Editing an antibody Fv against VNG_2008H

Our target is the DNA-binding protein VNG_2008H: MSGNPDDDRLEELRQRKKEQLKQQQQGGDAEREAQQQQAQQAEQQKQAMLKQNLTDGARKRLNTIRMSKPEFAEQAEQQVLALAQSGRVQGRIDEDQMKEILRELKPDSQSFNINRR

Our starting Fv, numbered sequentially along each chain, is: VH: QVQLVESGGGVVRPGRSLRLSCAASGFTIRKDNMNWVRQAPGKGLEWVAYIFKLFSNIYYRDSVKGRFTISRDDSKNTLYLQMNSLRTEDTAVYYCARGRQRGPGSQIFYDSLAVWGLGTTVTVSS VL: DIVMTQSPLSLSVTPGEPASISCRSSQSLLDILGSTLLDWYLQKPGHSPQLLIYLASNRYSGVPDRFSGSGSGTEYTLKISRVEAEDVGVYYCMQSFRAPLTFGQGTKLEIK

Modelled complex:
């Protein structure tokens, strides 16, 4: 079931981030430069996947938030990629849909009843 | 208290229709993924369909696509399953189930089925 | 579709003894966020299913600590450290990694 090209690219991105972290601990000038290049390639692949899965309006909304809340914007990017991997969203996410994702990522201000199961 | 109560099951002949209802209380169904899961007599659990809280996206298992329609009425806090062109193979107990994100680091839209109704029985026979 | 395969399909256990149920998926259930989207459910005789374990290893609220889940990749295990009479029923694994959601065939647990 990994015949979807977006799924393969998402797994490659995750592997590259893991390799990046491990290599930073080992040191060495040539290894550090290779790690930096892999990190740049992984970021470029992530941005390409986001462009494929977001409309221009959704990307603009995300970029606006990134200027003031960069960690929150990163969470939204990860959710977009996970949703694309899972097939729960059809087509590209537009600005209204991005707004709904962002709303769901905010801390829930309601307490749920202890009777929930 | 969170509850799901199904109704609308019955005995019908092949080719007929039934509409199942699932009344929810203690939470707002619009805010959660809602699922139908069925169980044929003496068999295991089989997922049927869901309506996803994000964008209200709907998915069906292939064997019911085109015959079954999941929907909800937010004003009545009720989930529906319209079952058309019923077949003997659709005979089962039908459960509604609330899918809800749980735990750290998970997708915000994970479908952990934490709340189940009591089920309603659909029998399709000649 | 992701195929979930349980083993064994039936277990008979002496009370107080451990039980182990395996579930295998036809592909990895690990998502990009690092979560393993595998749940375990118990259906007691005459009852609706109930959630036991979510995200491979987390016990749902109210589930006794004798239940534990583990596994990664495509292999998952539910363990009961000491089986009690109330544990009788059918156990199902389910993946929610990708639609359509799919269950294993079920494992019926009985007391000897």
């Amino acid at each position: 079931m990994s015949g979807n090209p977006d799924d393969d690219r998402l797994e490659e991105l995750r592997q590259r981030k893991k390799e990046q972290l491990k290599q930073q601990q080992q040191g060495g000038d040539a290894e550090r430069e290779a790690q930096q290049q892999q990190a740049q390639q992984a970021e470029q692949q992530k941005q390409a996947m986001l462009k494929q899965n977001l409309t221009d309006g959704a990307r603009k909304r995300l970029n606006t938030i990134r200027m003031s809340k960069p960690e929150f914007a990163e969470q939204a990017e990860q959710q977009v990629l996970a949703l694309a991997q899972s097939g729960r969203v059809q087509g590209r996410i537009d600005e209204d849909q991005m707004k709904e994702i962002l709303r769901e990522l905010k801390p829930d201000s309601q307490s749920f009843n202890i009777n929930r199961r | 208290q969170v509850q799901l109560v199904e109704s609308g099951g019955g005995v019908v002949r092949p080719g007929r229709s039934l509409r199942l209802s699932c009344a929810a209380s203690g939470f707002t169904i619009r805010k959660d993924n809602m699922n139908w899961v069925r169980q044929a007599p003496g068999k295991g659990l089989e997922w049927v369909a869901y309506i996803f809280k994000l964008f209200s996206n709907i998915y069906y298992r292939d064997s019911v696509k085109g015959r079954f329609t999941i929907s909800r009425d937010d004003s009545k806090n009720t989930l529906y399953l319209q079952m058309n062109s019923l077949r003997t193979e659709d005979t089962a107990v039908y459960y509604c189930a609330r899918g809800r994100q749980r735990g750290p680091g998970s997708q915000i839209f994970y479908d952990s089925l934490a709340v189940w109704g009591l089920g309603t029985t659909v029998t399709v026979s000649s | 579709d992701i195929v979930m395969t349980q083993s064994p399909l039936s277990l008979s256990v002496t009370p107080g003894e451990p039980a182990s149920i395996s579930c295998r998926s036809s592909q990895s259930l690990l998502d990009i966020l690092g979560s393993t989207l595998l749940d375990w459910y118990l259906q007691k005789p005459g009852h609706s299913p109930q959630l036991l374990i979510y995200l491979a290893s987390n016990r749902y609220s109210g589930v006794p600590d004798r239940f534990s889940g583990s596994g990664s990749g495509t292999e998952y295990t539910l363990k009961i450290s000491r089986v009690e009479a109330e544990d009788v029923g059918v156990y199902y694994c389910m993946q929610s990694f990708r639609a359509p959601l799919t269950f294993g065939q079920g494992t019926k647990l009985e007391i000897k």

The structures and binding effects we discuss, however plausible, are computed and not measured.

The first candidate changes L to R at position 54 and I to K at position 108, both in VH. Following these edits, the complex shows weaker predicted binding, so the starting design remains our template. The pose shifts, and VH R54 gains a salt bridge to target E104 but leaves I101. VH I108 lay against target Q79, E104 and L105, whereas lysine only grazes Q79. Lost hydrophobic packing probably outweighs the new charge pair.

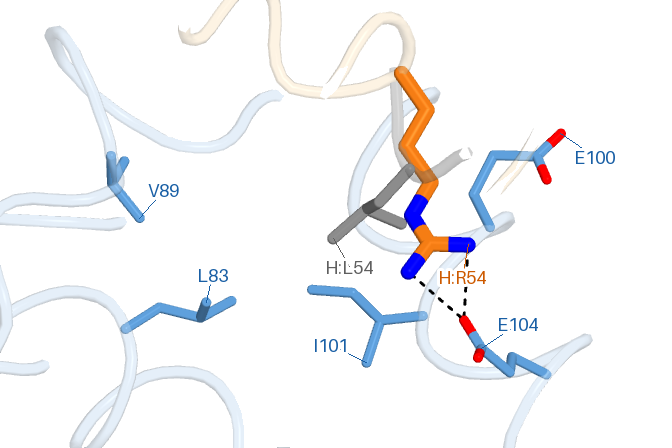
VH L to R at position 54, with the old side chain gray, the new one orange, and target residues including E100, I101 and E104 blue. Here and below, any dashes link polar atoms that lie close in one sampled model; only those that persist from model to model count as bonds in the text.

Given S to Y at position 106 and A to M at position 114, both in VH, we expect binding about equal to the template's, and keep neither. In a shifted pose, VH Y106 rests on target Q79 and hydrogen-bonds to it through the backbone, where serine hardly reached. VH position 114 makes no lasting contact either way. The added contact brings no evident benefit.

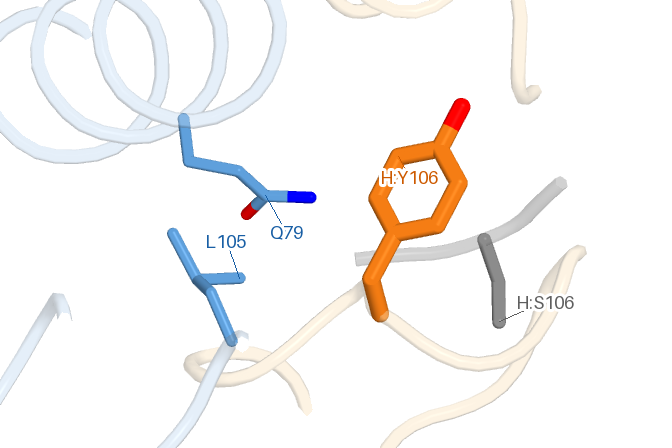
VH S to Y at position 106 near target Q79 and L105, with the old binder overlaid on the new pose.

Looking at Q to P at position 107 of VH and I to V at position 32 of VL, the predicted verdict is favorable, and this becomes the template. The smaller VL V32 keeps target A82 but releases L10 and Q85, while VH position 107 still just brushes target Q79. The pose moves, adding hydrogen bonds from VH Y50 to target R88, and from the backbones of VH F55 and S106 to target E100 and Q79, respectively. Proline may stiffen the loop usefully, but we cannot credit either edit alone.

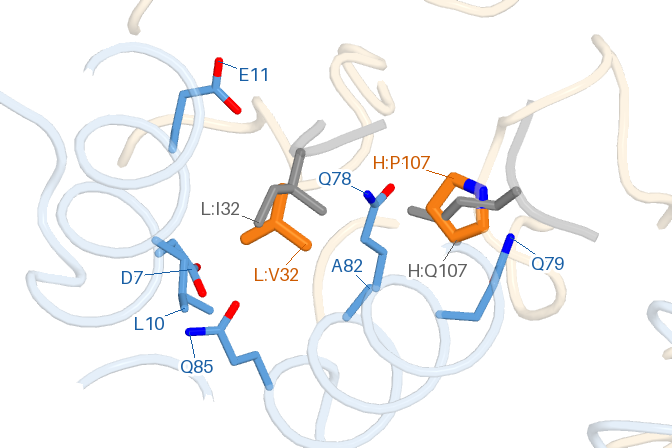
VL I to V at position 32 and VH Q to P at position 107, near target L10, Q79, A82 and Q85.

The candidate with I to F at position 108 of VH and L to K at position 33 of VL is predicted to bind less tightly than the template, which we retain. VH F108 extends its packing from target Q79 and I101 to E104 and L105. VL K33, however, keeps only target Q78, giving up Q79 and A82. A charged side chain may cover that alanine poorly, or the ring may fit less well than its contacts suggest.

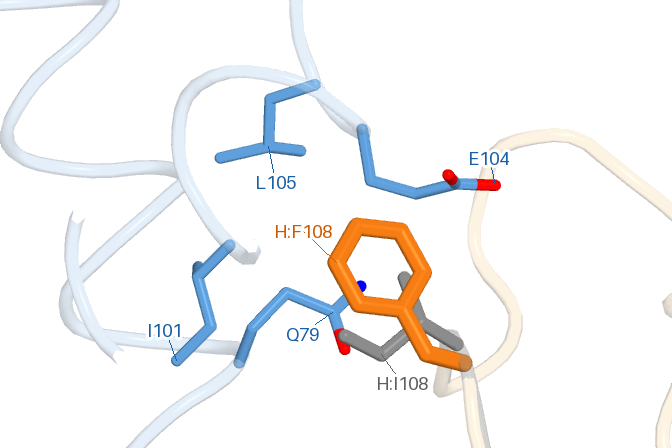
VH I to F at position 108, with target Q79, I101, E104 and L105.

Following F to I at position 109 of VH and Y to W at position 60 of VL, modelled binding is impaired, and the template stands. The pose shifts, yet VH I109 meets the same target residues as phenylalanine: A82, L83, S86 and R88. VL position 60 has no stable contact before or after. VH F55 loses its backbone hydrogen bond to target E100. Perhaps a flat ring at VH position 109 seats the binder better than a branched chain.

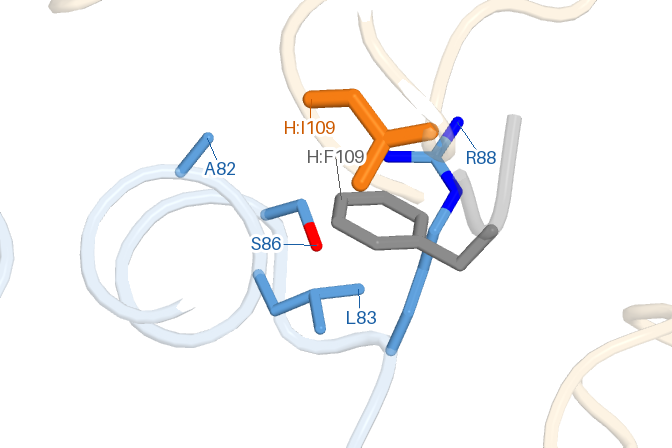
VH F to I at position 109, with target A82, L83, S86 and R88.

Given F to Q at position 109 of VH and A to W at position 99 of VL, the candidate is expected to fall short of the template and is set aside. VH Q109 keeps the same neighbors and hydrogen-bonds to the backbone of target A82, while VL W99 leans on target R88. As the pose shifts, VL L33 leaves target Q79 and VL R98 leaves target S86. A polar amide may be a poor substitute for a ring beside target L83.

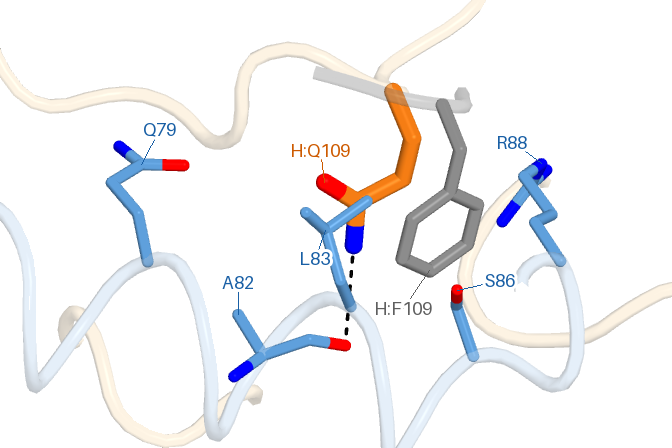
VH F to Q at position 109, beside target A82, L83, S86 and R88.

Looking at F to Y at position 109 of VH and A to V at position 99 of VL, the computed verdict is favorable, and both edits join the template. VH Y109 preserves the ring and its packing partners. VL V99 trades a backbone hydrogen bond with target S86 for packing on R88. VH F52 also settles against that arginine, and VH Y59 hydrogen-bonds to its backbone. Together, the edits seem to enclose target R88 more snugly.

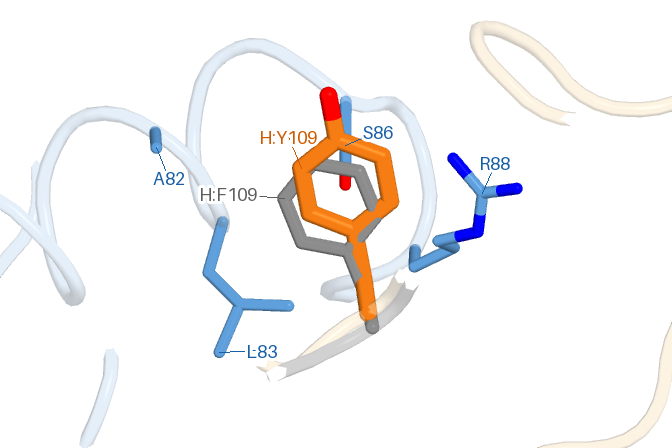
VH F to Y at position 109, with target A82, L83, S86 and R88.

Taken together, S to Q at position 96 and V to D at position 99, both in VL, may well loosen predicted binding, so neither goes forward. VL position 96 keeps its backbone hydrogen bond to target R88, and VL D99 replaces valine's packing on that arginine with a salt bridge. Stripping water from a carboxylate is costly, and the bridge may not repay that cost.

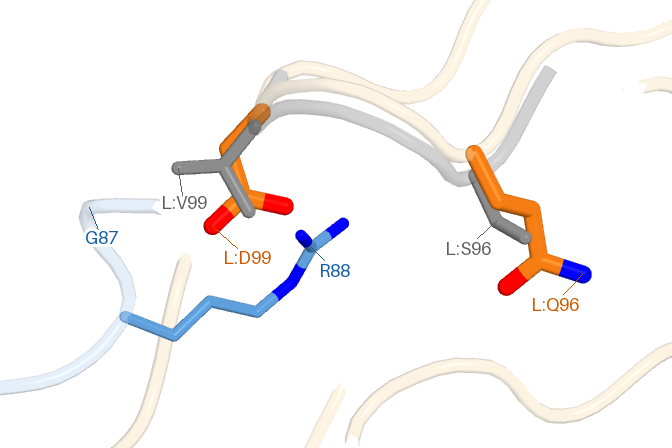
VL V to D at position 99 and S to Q at position 96, with target G87 and R88.

Following Q to D at position 101 of VH and D to L at position 31 of VL, predicted binding is severely impaired, and we keep the template. VH position 101 only skims the target in either form, while VL L31 gains packing on target A82. Elsewhere, VL L33 leaves target Q79 and VL F97 loses its backbone hydrogen bond to target R88. These contacts do not readily explain so large a drop.

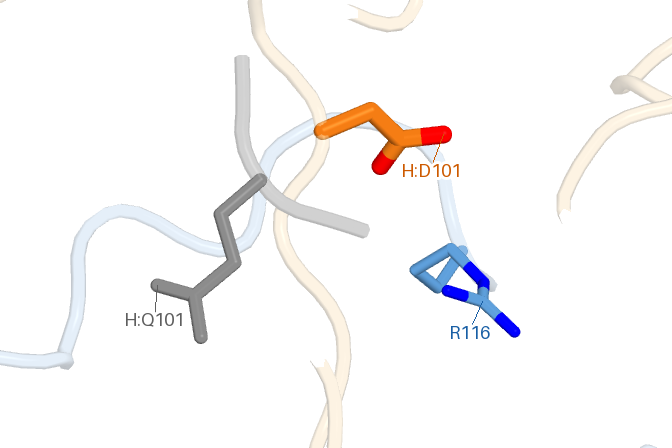
VH Q to D at position 101 near target R116, with the old binder overlaid on the new pose.

Given F to M at position 52 and Q to P at position 101, both in VH, we expect weaker binding and discard the pair. VH F52 spanned target L83 and R88, but methionine holds only R88. VH P101 stays peripheral. VH F55 also leaves target L83, and VH N57 loses its hydrogen bond to the target R88 backbone, suggesting that the lost ring helps organize its loop.

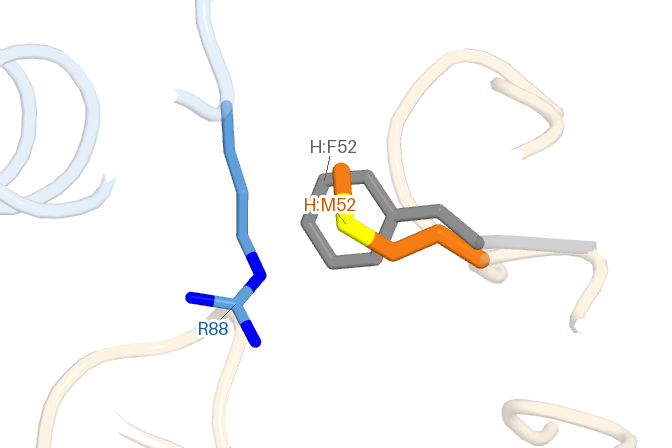
VH F to M at position 52 near target R88, with the old binder overlaid on the new pose.

Looking at R to N at position 102 of VH and F to E at position 97 of VL, the predicted verdict is unfavorable, so the template holds. VH N102 picks up only a faint contact with target N113, and VL E97 retains the backbone hydrogen bond to target R88. Both edits make the binder's charge more negative, but the contacts offer no explanation.

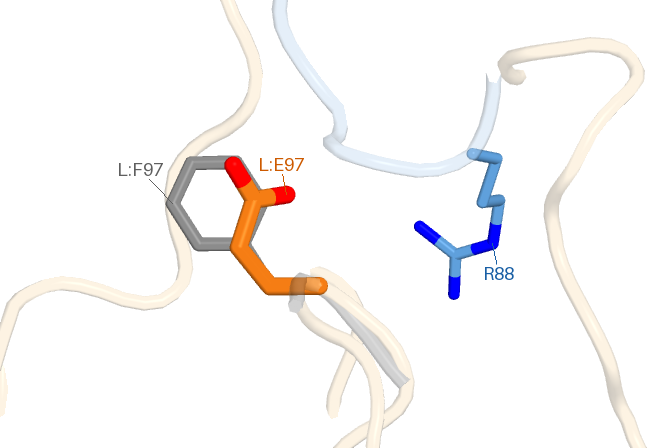
VL F to E at position 97, with target R88.

The candidate with D to T at position 32 of VH and V to K at position 99 of VL is predicted to bind far less tightly, and is dropped. VH position 32 has no persistent contact either way. VL K99 abandons valine's packing on target R88 and merely grazes S86 and G87, while VL R98 comes off target S86. Placing a positive charge beside the target's arginine is a plausible cause.

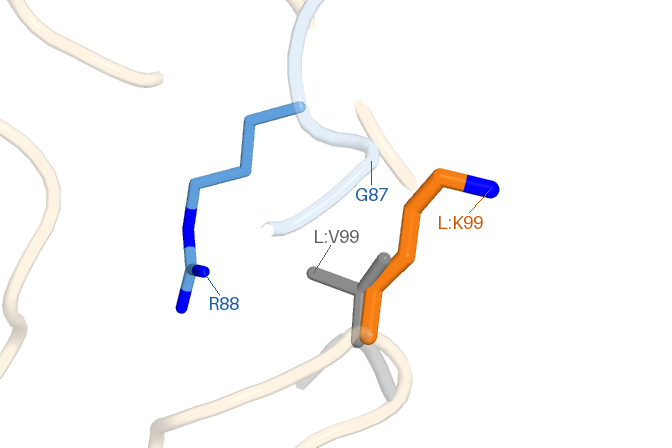
VL V to K at position 99, with target G87 and R88.

Following D to N at position 31 and R to K at position 98, both in VL, computed binding weakens, leaving the template unchanged. VL position 31 remains marginal. VL K98 still lies against target S86 but lacks arginine's hydrogen bond to the target Q85 backbone. Since the charge there is conserved, arginine's reach and geometry may be what counts.

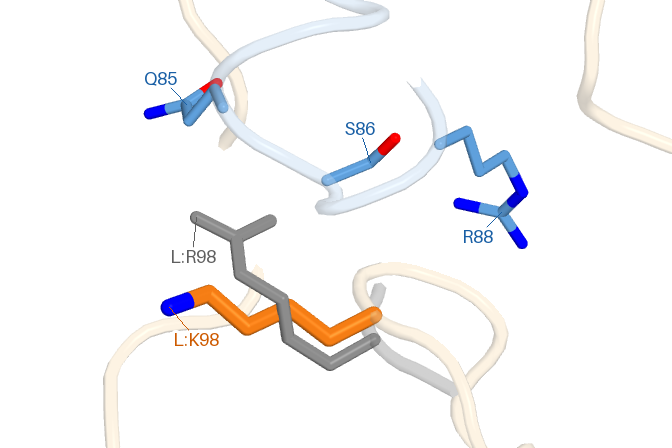
VL R to K at position 98, with target Q85, S86 and R88.

Given Y to R at position 59 and Q to F at position 101, both in VH, the candidate is expected to fall far short of the template, which stays. VH R59 hydrogen-bonds to target Q90 and the G87 backbone instead of the R88 backbone, and VH F101 makes only glancing contacts. VH Y50 and VL F97 also lose their hydrogen bonds to target R88. Again, a nearby positive charge may unsettle that network.

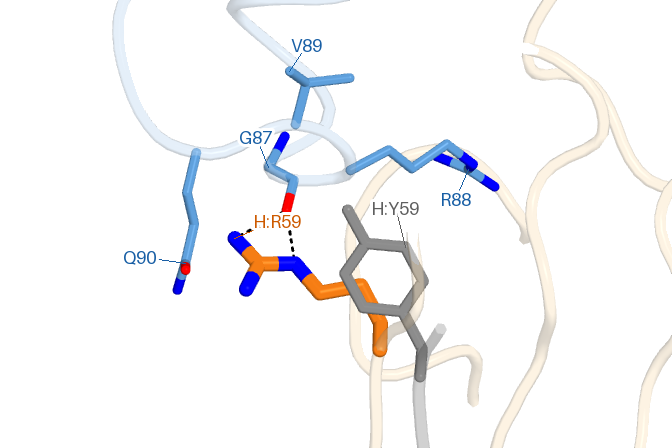
VH Y to R at position 59, with target G87, R88, V89 and Q90.

Looking at F to S at position 55 of VH and S to Y at position 61 of VL, the modelled verdict is strongly unfavorable, and neither edit is kept. VH F55 covered target L83, Q97, E100 and I101. Serine hydrogen-bonds to target Q97 but packs against nothing else. VL Y61 swaps a hydrogen bond to target R117 for packing on N115. Uncovering the hydrophobic patch is probably the larger loss.

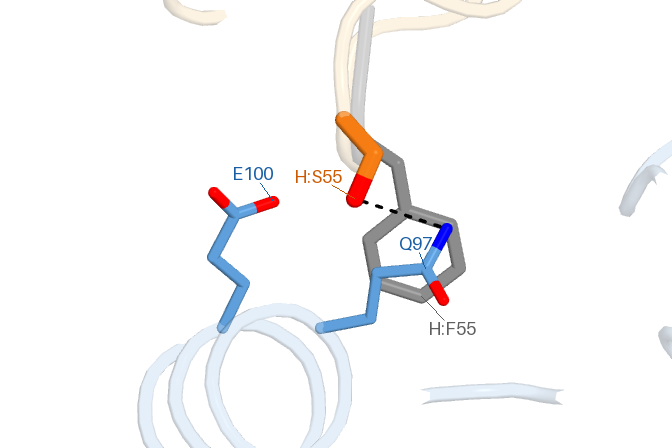
VH F to S at position 55 near target Q97 and E100, with the old binder overlaid on the new pose.

The candidate with Y to F at position 60 and L to A at position 101, both in VL, is predicted to bind about as tightly as the template, and does not replace it. VL F60 rests more fully on target R117, while VL A101 loses leucine's slight touch on target R88. Both positions appear tolerant, though their effects could cancel.

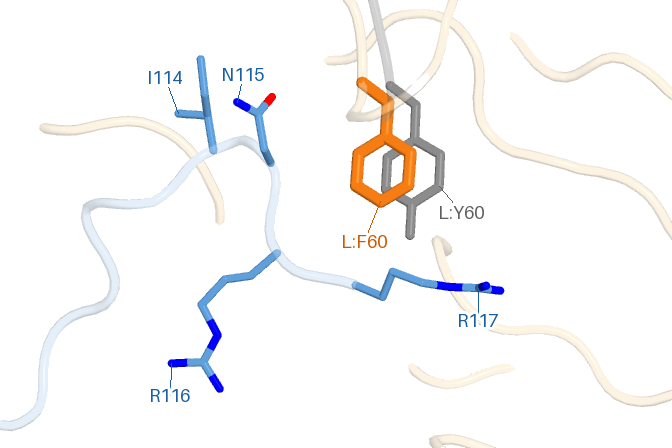
VL Y to F at position 60, with target I114 through R117.

Our best design, predicted to bind far better than the start, carries VH P107 and Y109 with VL V32 and V99: VH: QVQLVESGGGVVRPGRSLRLSCAASGFTIRKDNMNWVRQAPGKGLEWVAYIFKLFSNIYYRDSVKGRFTISRDDSKNTLYLQMNSLRTEDTAVYYCARGRQRGPGSPIYYDSLAVWGLGTTVTVSS VL: DIVMTQSPLSLSVTPGEPASISCRSSQSLLDVLGSTLLDWYLQKPGHSPQLLIYLASNRYSGVPDRFSGSGSGTEYTLKISRVEAEDVGVYYCMQSFRVPLTFGQGTKLEIK

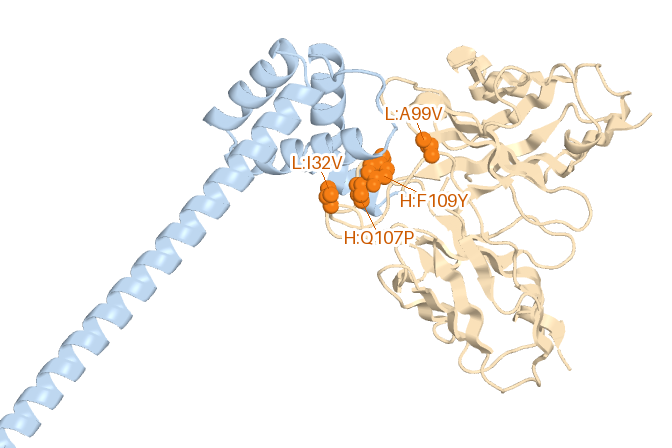
The final complex, with the target pale blue, the binder pale orange, and side chains that differ from the start as orange spheres.

So what does this target want? The edits came in pairs, so preferences at single positions are inferences. The predictions favor surrounding target R88 with uncharged packing and hydrogen bonds, supplied by VH Y50, F52, N57 and Y59, the backbone of VL positions 96 and 97, and a small hydrophobic residue such as VL V99. They favor aromatic rings at VH positions 52, 55 and 109 around target L83, and aliphatic side chains at VH position 108 and VL positions 32 and 33. They also retain VL R98 reaching the target Q85 backbone and VH K53 paired with target E104.

The predictions discourage new charges beside target R88, especially positive ones, and trading hydrophobic packing for a salt bridge or hydrogen bond. They also suggest leaving VH Q101 alone: it scarcely meets the target, yet every candidate replacing it is predicted to bind more weakly.